Interviewer: What surface does the binder cover on this target, a DUF6036 domain-containing protein from unclassified Chloroflexota?

Designer: A mostly helical patch where leucines and aromatic side chains lie among arginines and acidic residues. All structures and binding effects here come from computation, not measurement.

Interviewer: The target sequence is: MDRDDLARVLGEVDRRLSASCDIAIVGGAAMILHFGARRATRDVDMLLLRGDTTELRQAIEAVAQRNDLPEDWMSDAAKGFADILPSDFYHRLTPLELPLQRLRVYALGCPEQTAMKIVALREQDLEDLELLLPQLSESDKRTLVAIMNHVSGFRMDWAQRIKYFLEEQGWPTE

The starting minibinder is: SKRAGIKVMEAFAQELVARGPTAEDRQNFAKVLRFYARKYAGTDELDPERLAGMSIPEQYRRFRRAMS

Here is the predicted structure of the unmutated complex.
């Protein structure tokens, strides 16, 4: 699914909702819809911020059947990132400008998205980091250091990886 | 920088060796090595399909040769 596909299938989910629903997206879909990636992705990883889980899941399943998509094309696989990130990540959620009525879609903040890509460290993540790193403000760089310090409390290997990326850029690590 | 990128890959290699790399880990590491070789040495000489069949230390040694 490219940008136009993602906007279309999210619109189909939106039209199947009866009440408002707020989600945060991460990964490839966030890269395409918000951070300027020019590629396709297979799925939408999201965190439900507010809304009826049952109604949302039913809408996702109906859209999957209509569009011949995998049953897990849109899922709450992003729950894992909420455990990695400091709780203030909610403050940097950025609303996406999509023509939706009930579904409100937010992108994870640039420093949070950057940290998640560094931790994953696959080839696609390195390509995405080339888009993300120039978009970090000075405040975002300080946030990335704060995420590194938070992660060091339970995954020192991930924190060290973030540290080396900051050093690669010539940015402060403290 | 080239030196910092080498440090990232060295640390990643050590992590994979310590926990015992899977076939997927070897495939991913090979692709990441090619990415850095392209970026900092301007070379396409690393072939991820061939590298993935090698141990992590062997893949890293080939990467360091390409980076020099």
């Amino acid at each position: 699914m490219d940008r136009d596909d993602l906007a279309r299938v999210l619109g189909e989910v939106d039209r199947r909702l009866s009440a408002s629903c707020d989600i945060a997206i991460v990964g490839g879909a966030a890269m395409i819809l918000h951070f300027g990636a020019r590629r396709a992705t297979r799925d939408v990883d999201m965190l439900l911020l507010r809304g009826d889980t049952t109604e949302l899941r039913q809408a996702i399943e109906a859209v999957a059947q209509r569009n011949d998509l995998p049953e897990d094309w849109m899922s709450d696989a992003a729950k894992g990132f909420a455990d990695i990130l400091p709780s203030d990540f909610y403050h940097r959620l950025t609303p996406l400008e999509l023509p939706l009525q009930r579904l409100r879609v937010y992108a994870l903040g640039c420093p949070e998205q950057t940290a998640m890509k560094i931790v994953a460290l696959r080839e696609q993540d390195l390509e995405d980091l080339e888009l993300l790193l120039p978009q970090l403000s000075e405040s975002d760089k300080r946030t990335l250091v704060a995420i590194m310090n938070h992660v060091s409390g339970f995954r020192m290997d991930w924190a060290q990886r973030i540290k080396y990326f900051l050093e690669e850029q010539g940015w402060p690590t403290e | 920088s080239k030196r910092a990128g080498i440090k990232v890959m060295e640390a990643f290699a050590q992590e994979l060796v310590a926990r015992g790399p899977t076939a997927e880990d070897r495939q991913n590491f090979a692709k990441v090595l090619r990415f850095y070789a392209r970026k900092y040495a301007g070379t396409d000489e690393l072939d991820p399909e061939r590298l993935a069949g090698m141990s992590i230390p062997e893949q890293y040694r080939r990467f360091r040769r390409a980076m020099s």

How do they meet?

Designer: Residues numbered above 100 are the target's, and the rest are the binder's. The binder's first helix lies against L121, R161, Y164 and F165. Its second runs past R122, E123, L126 and E130, and both reach E168.

Interviewer: Round one changes A11K and F12M in the first helix. What happens?

Designer: Computed binding goes down sharply. A11 lay against Y164 and F12 against L121, but the variant has no reliable placement. A long, charged lysine may crowd the site, or methionine may replace the ring poorly. The start remains the working design.

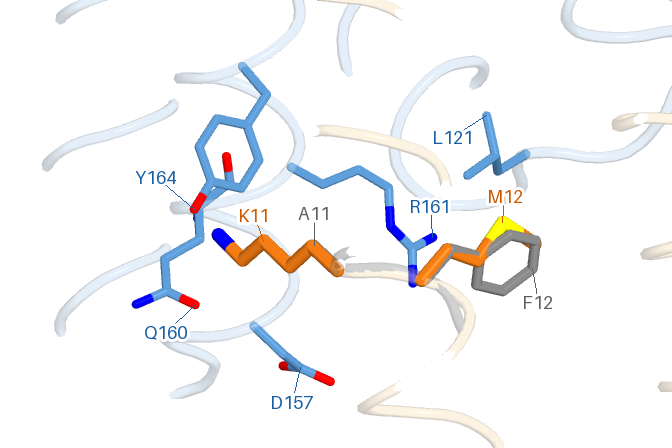
A11K and F12M overlaid on the earlier pose near L121, R161 and Y164, with old side chains gray, new ones orange and target residues blue. In every panel, a dashed line is a polar contact in that particular model; the text follows the consensus of the predictions, so the two can differ.

Interviewer: What about F35Y in the second helix and R50E in the third?

Designer: Computed binding is essentially unchanged, so neither is kept. Tyrosine retains phenylalanine's contact with L126 and E130, loses E127 and adds a hydrogen bond to E130. Position 50 makes no lasting target contact either way.

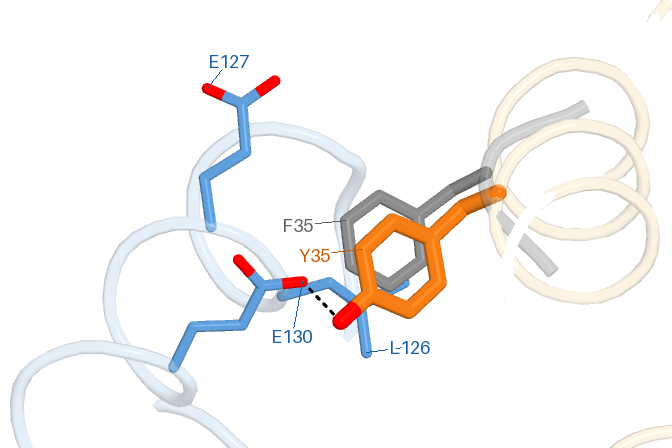
F35Y beside L126, E127 and E130.

Interviewer: Round three pairs F12Y with F35H.

Designer: That is computed to be favorable, and it becomes the working design. Y12 still rests on L121, now touches R161, and hydrogen-bonds to the L121 backbone, which phenylalanine's side chain cannot do. The smaller H35 keeps only L126. Elsewhere, Y36 gains a hydrogen bond to E168, while N28 loses its own to L121. Either change could account for the gain.

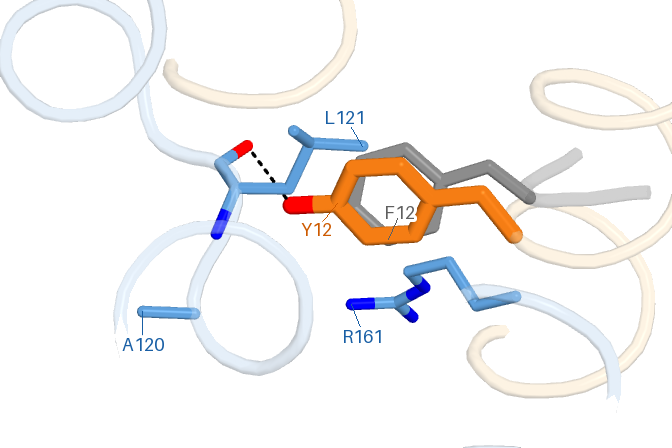
F12Y with A120, L121 and R161.

Interviewer: And M9E in the first helix with V32D in the second?

Designer: Strongly unfavorable by computation, with no dependable pose. M9 had no regular target contact, whereas V32 nestled against R122 and L126. A carboxylate is costly to bury beside a leucine, so I suspect V32D, though M9E could disturb the binder itself.

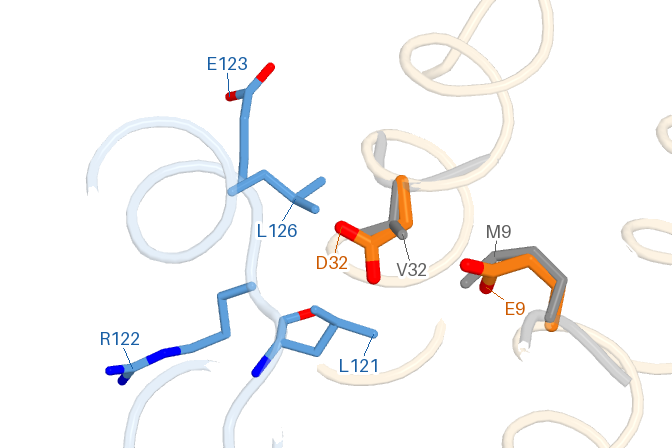
V32D and M9E superimposed on the earlier pose, near R122 and L126.

Interviewer: Round five brings K7R, K31R and H35Y.

Designer: Computed binding drops a long way. R7 trades lysine's contact with Y164 for a salt bridge to E167, R31 stays against E123, and Y35 adds a hydrogen bond to E130. Meanwhile Y12 loses its bond to the L121 backbone. The new polar contacts may not make up for that.

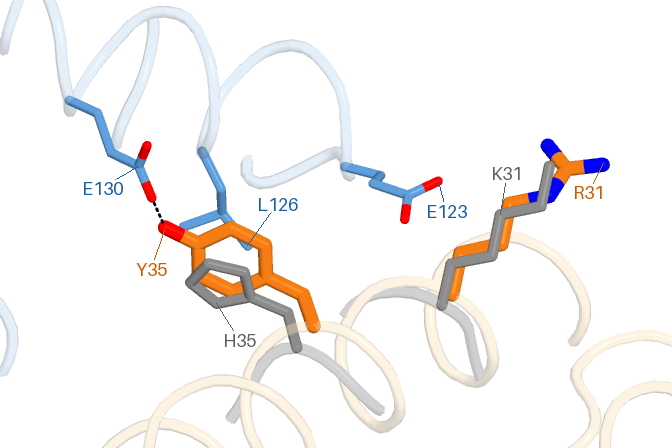
H35Y and K31R alongside E123, L126 and E130.

Interviewer: How do G5E, V8A and K31E fare?

Designer: They are computed to be very unfavorable, and the binder finds no convincing position. G5 grazed E168 and K31 lay against E123, so both new glutamates probably face like charges. Alanine also offers less surface than V8 did to Y164.

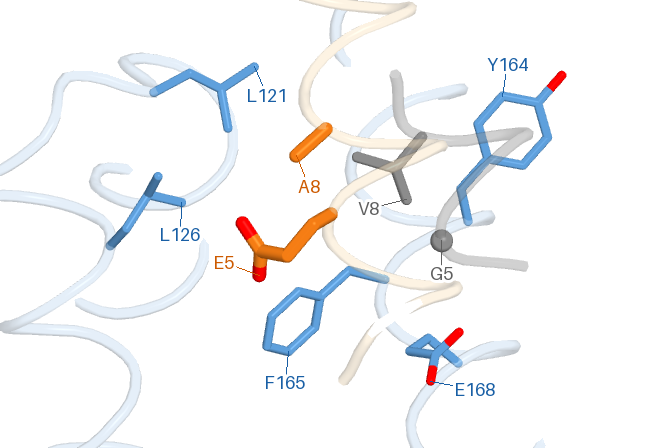
V8A and G5E near Y164, F165 and E168.

Interviewer: Round seven changes S1L at the tip, plus Y12F and E15L in the first helix.

Designer: Computed binding falls steeply, leaving the pose uncertain. Phenylalanine lacks the hydroxyl that reached the L121 backbone, and leucine cannot form E15's salt bridge with R161. S1 bonded to E168 through its backbone, so that change is harder to interpret.

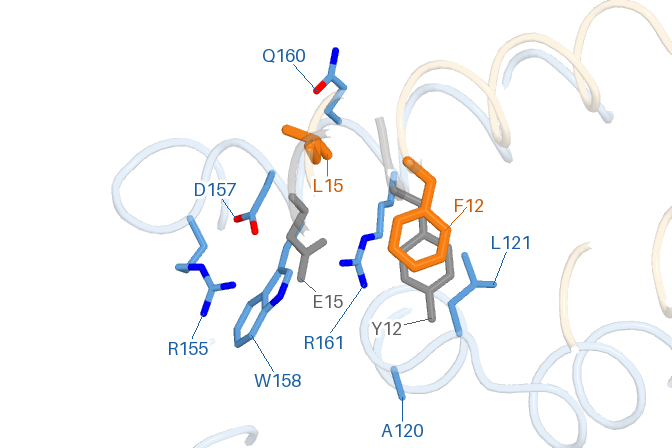
E15L and Y12F around L121, D157 and R161.

Interviewer: What comes of G5Y, M9L and E15A, all in the first helix?

Designer: A large fall in computed binding. Y5 reaches Y164, but S1 loses its bond to E168, and A4 leaves E167 and E168, as though the bulky ring displaces the helix tip. L9, like methionine, has no persistent contact. A15 removes the like-charge pairing with D157, but also the salt bridge to R161.

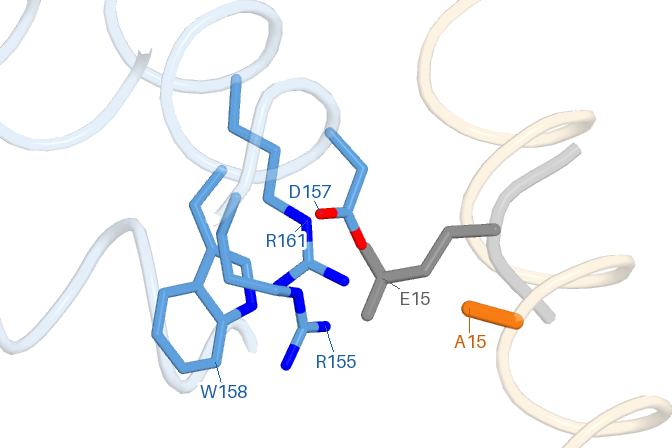
E15A near D157 and R161.

Interviewer: Round nine combines Y12L with Y36K in the second helix.

Designer: The pair is computed to be heavily unfavorable. L12 only brushes L121 and R161 and cannot make tyrosine's hydrogen bond. K36 replaces Y36's packing and hydrogen bond at E168 with a salt bridge, while K39 loses its own bridge there. The lysines may be competing for the same partner.

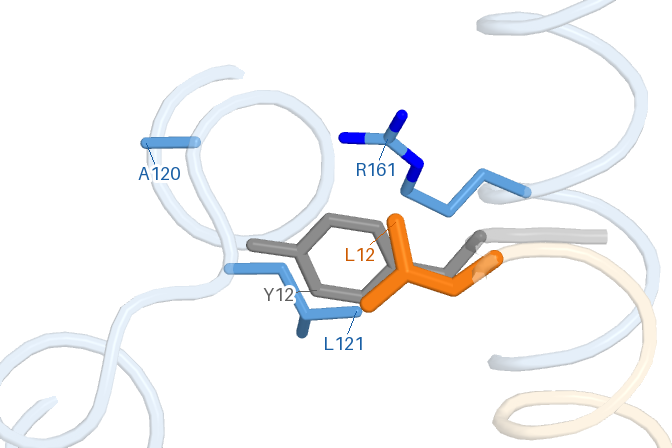
Y12L facing A120, L121 and R161.

Interviewer: Next come V8I, A11G and N28S.

Designer: Computed binding goes up, and all three are carried forward. The larger I8 touches F165 as well as Y164. G11 gives up alanine's contact with Y164, and S28 only skims R122, where asparagine sat snugly. Y12 adds a hydrogen bond to the A120 backbone, V32 reaches L121, and K31 forms a salt bridge with E123 as R34 loses its own. Perhaps the smaller side chains let the helices settle closer.

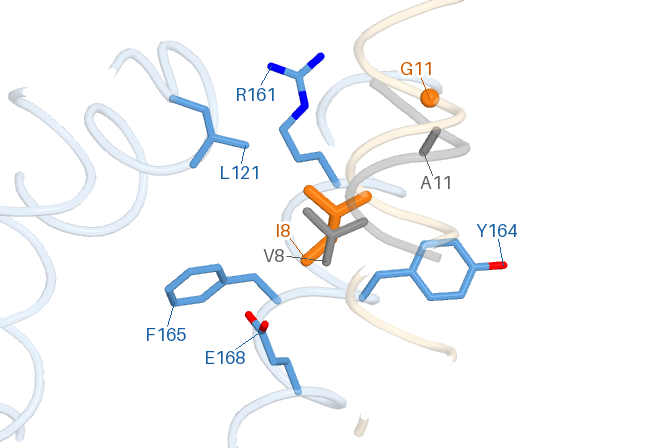
V8I and A11G near R161, Y164 and F165.

Interviewer: Round eleven applies I8V, G11A and H35Y.

Designer: Computed binding goes far down. V8 loses F165, A11 returns to Y164, and Y35 hydrogen-bonds to E130. Y12 loses its bonds to both A120 and L121, and the K31 salt bridge disappears, suggesting that the binder shifts.

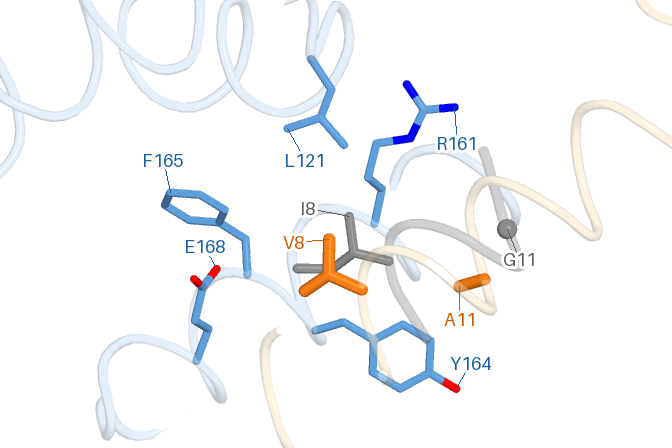
I8V and G11A beside R161, Y164 and F165.

Interviewer: And just I8V and H35Y, leaving G11 in place?

Designer: That too is computed to be strongly unfavorable, so the drop does not require alanine at 11. V8 again loses F165 and Y35 gains E130, while the Y12 bond to A120 and the K31 salt bridge vanish. The working design stands.

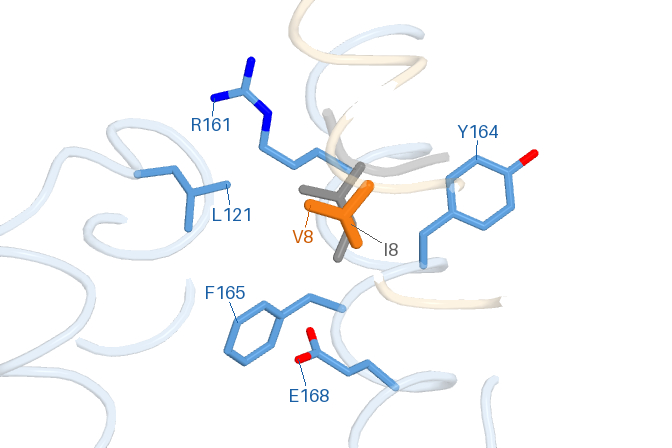
I8V next to Y164 and F165.

Interviewer: Round thirteen takes I8V with E24D and S28N in the second helix.

Designer: This combination is computed to be favorable and becomes the working design. E24 had no stable partner, but the shorter D24 forms a salt bridge with R122, and N28 settles against that arginine. V8 keeps both Y164 and F165, and R34 regains E123. Since valine is tolerated here, H35Y looks the likelier cause of the previous two drops. Tyrosine made little difference in round two, but it replaced phenylalanine in a different background.

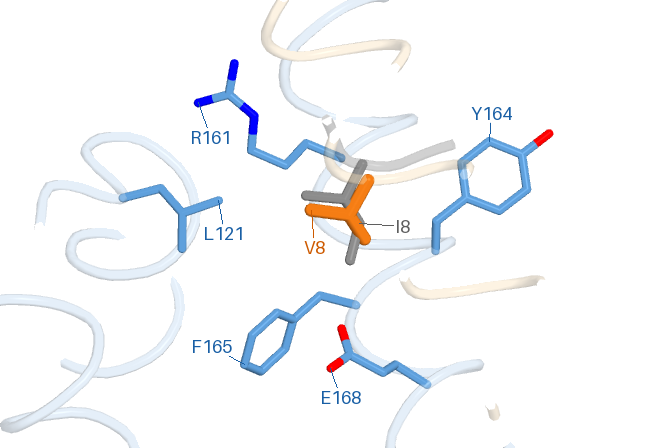
I8V with Y164, F165 and E168.

Interviewer: What about N28D, V32D and K39S along the second helix?

Designer: Computed binding plunges, and no trustworthy pose emerges. N28 lay on R122, V32 on R122 and L126, and K39 paired with E168. Serine cannot keep that salt bridge, and the aspartates add negative charge near E123. Both variants containing D32 lose their pose, which hints that this position needs to stay nonpolar.

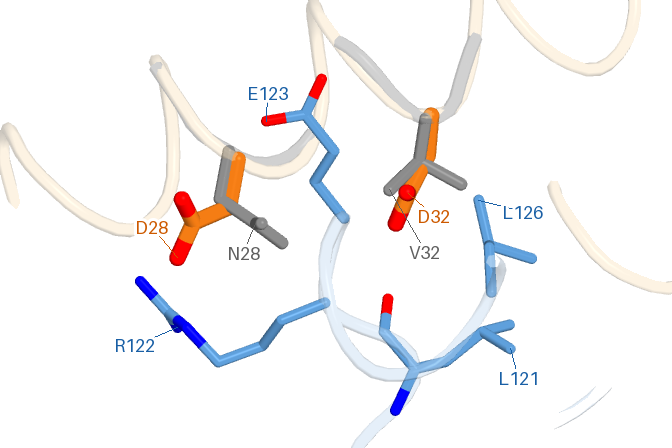
V32D and N28D placed on the earlier pose, near R122, E123 and L126.

Interviewer: Round fifteen pairs Y12L with K31R.

Designer: The computed effect is markedly unfavorable. Leucine still contacts L121 and R161 but forfeits the backbone hydrogen bonds. R31 touches E123 without lysine's salt bridge. E15 gains a hydrogen bond to W158, which apparently does not compensate.

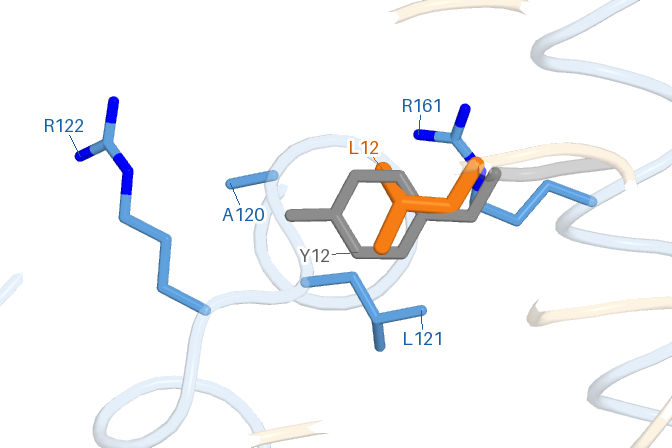
Y12L among A120, L121, R122 and R161.

Interviewer: Which design comes out best overall?

Designer: The one from round thirteen, carrying A11G, F12Y, E24D and F35H. Its computed binding is far above the start's, and its interface is predicted with confidence.

Its sequence is: SKRAGIKVMEGYAQELVARGPTADDRQNFAKVLRHYARKYAGTDELDPERLAGMSIPEQYRRFRRAMS

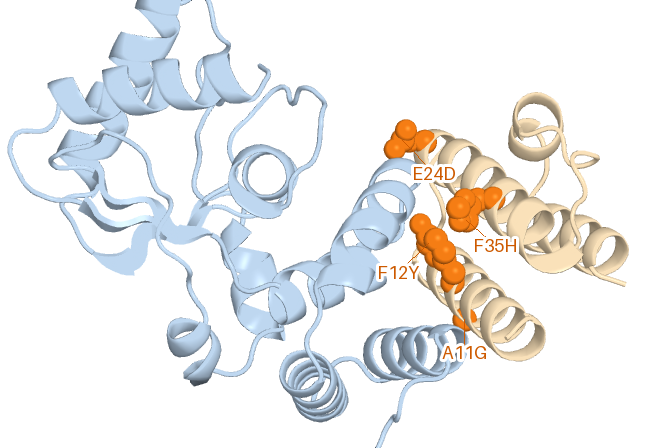
The final complex, with the target pale blue, the binder pale orange and side chains that differ from the start as orange spheres.

Interviewer: So what does this target want from a binder?

Designer: The predictions favor tyrosine at 12, with its ring against L121 and R161 and its hydroxyl toward the A120 and L121 backbone. They favor valine or isoleucine at 8 against Y164 and F165, a very small residue at 11, and valine at 32 and histidine at 35 against L126.

Around these, the preferred design complements the target's charges: E15 for R161, D24 and D25 for R122, K31 and R34 for E123, and K39 for E168, which Y36 and Y40 also hydrogen-bond.

The predictions argue against aspartate at 32, acids facing E123 or E168, leucine at 12, removing the charge at 15, and swapping H35 for tyrosine. Every change came with others, so these preferences are inferences. New polar contacts repeatedly fail to raise computed binding when Y12 loses a backbone hydrogen bond.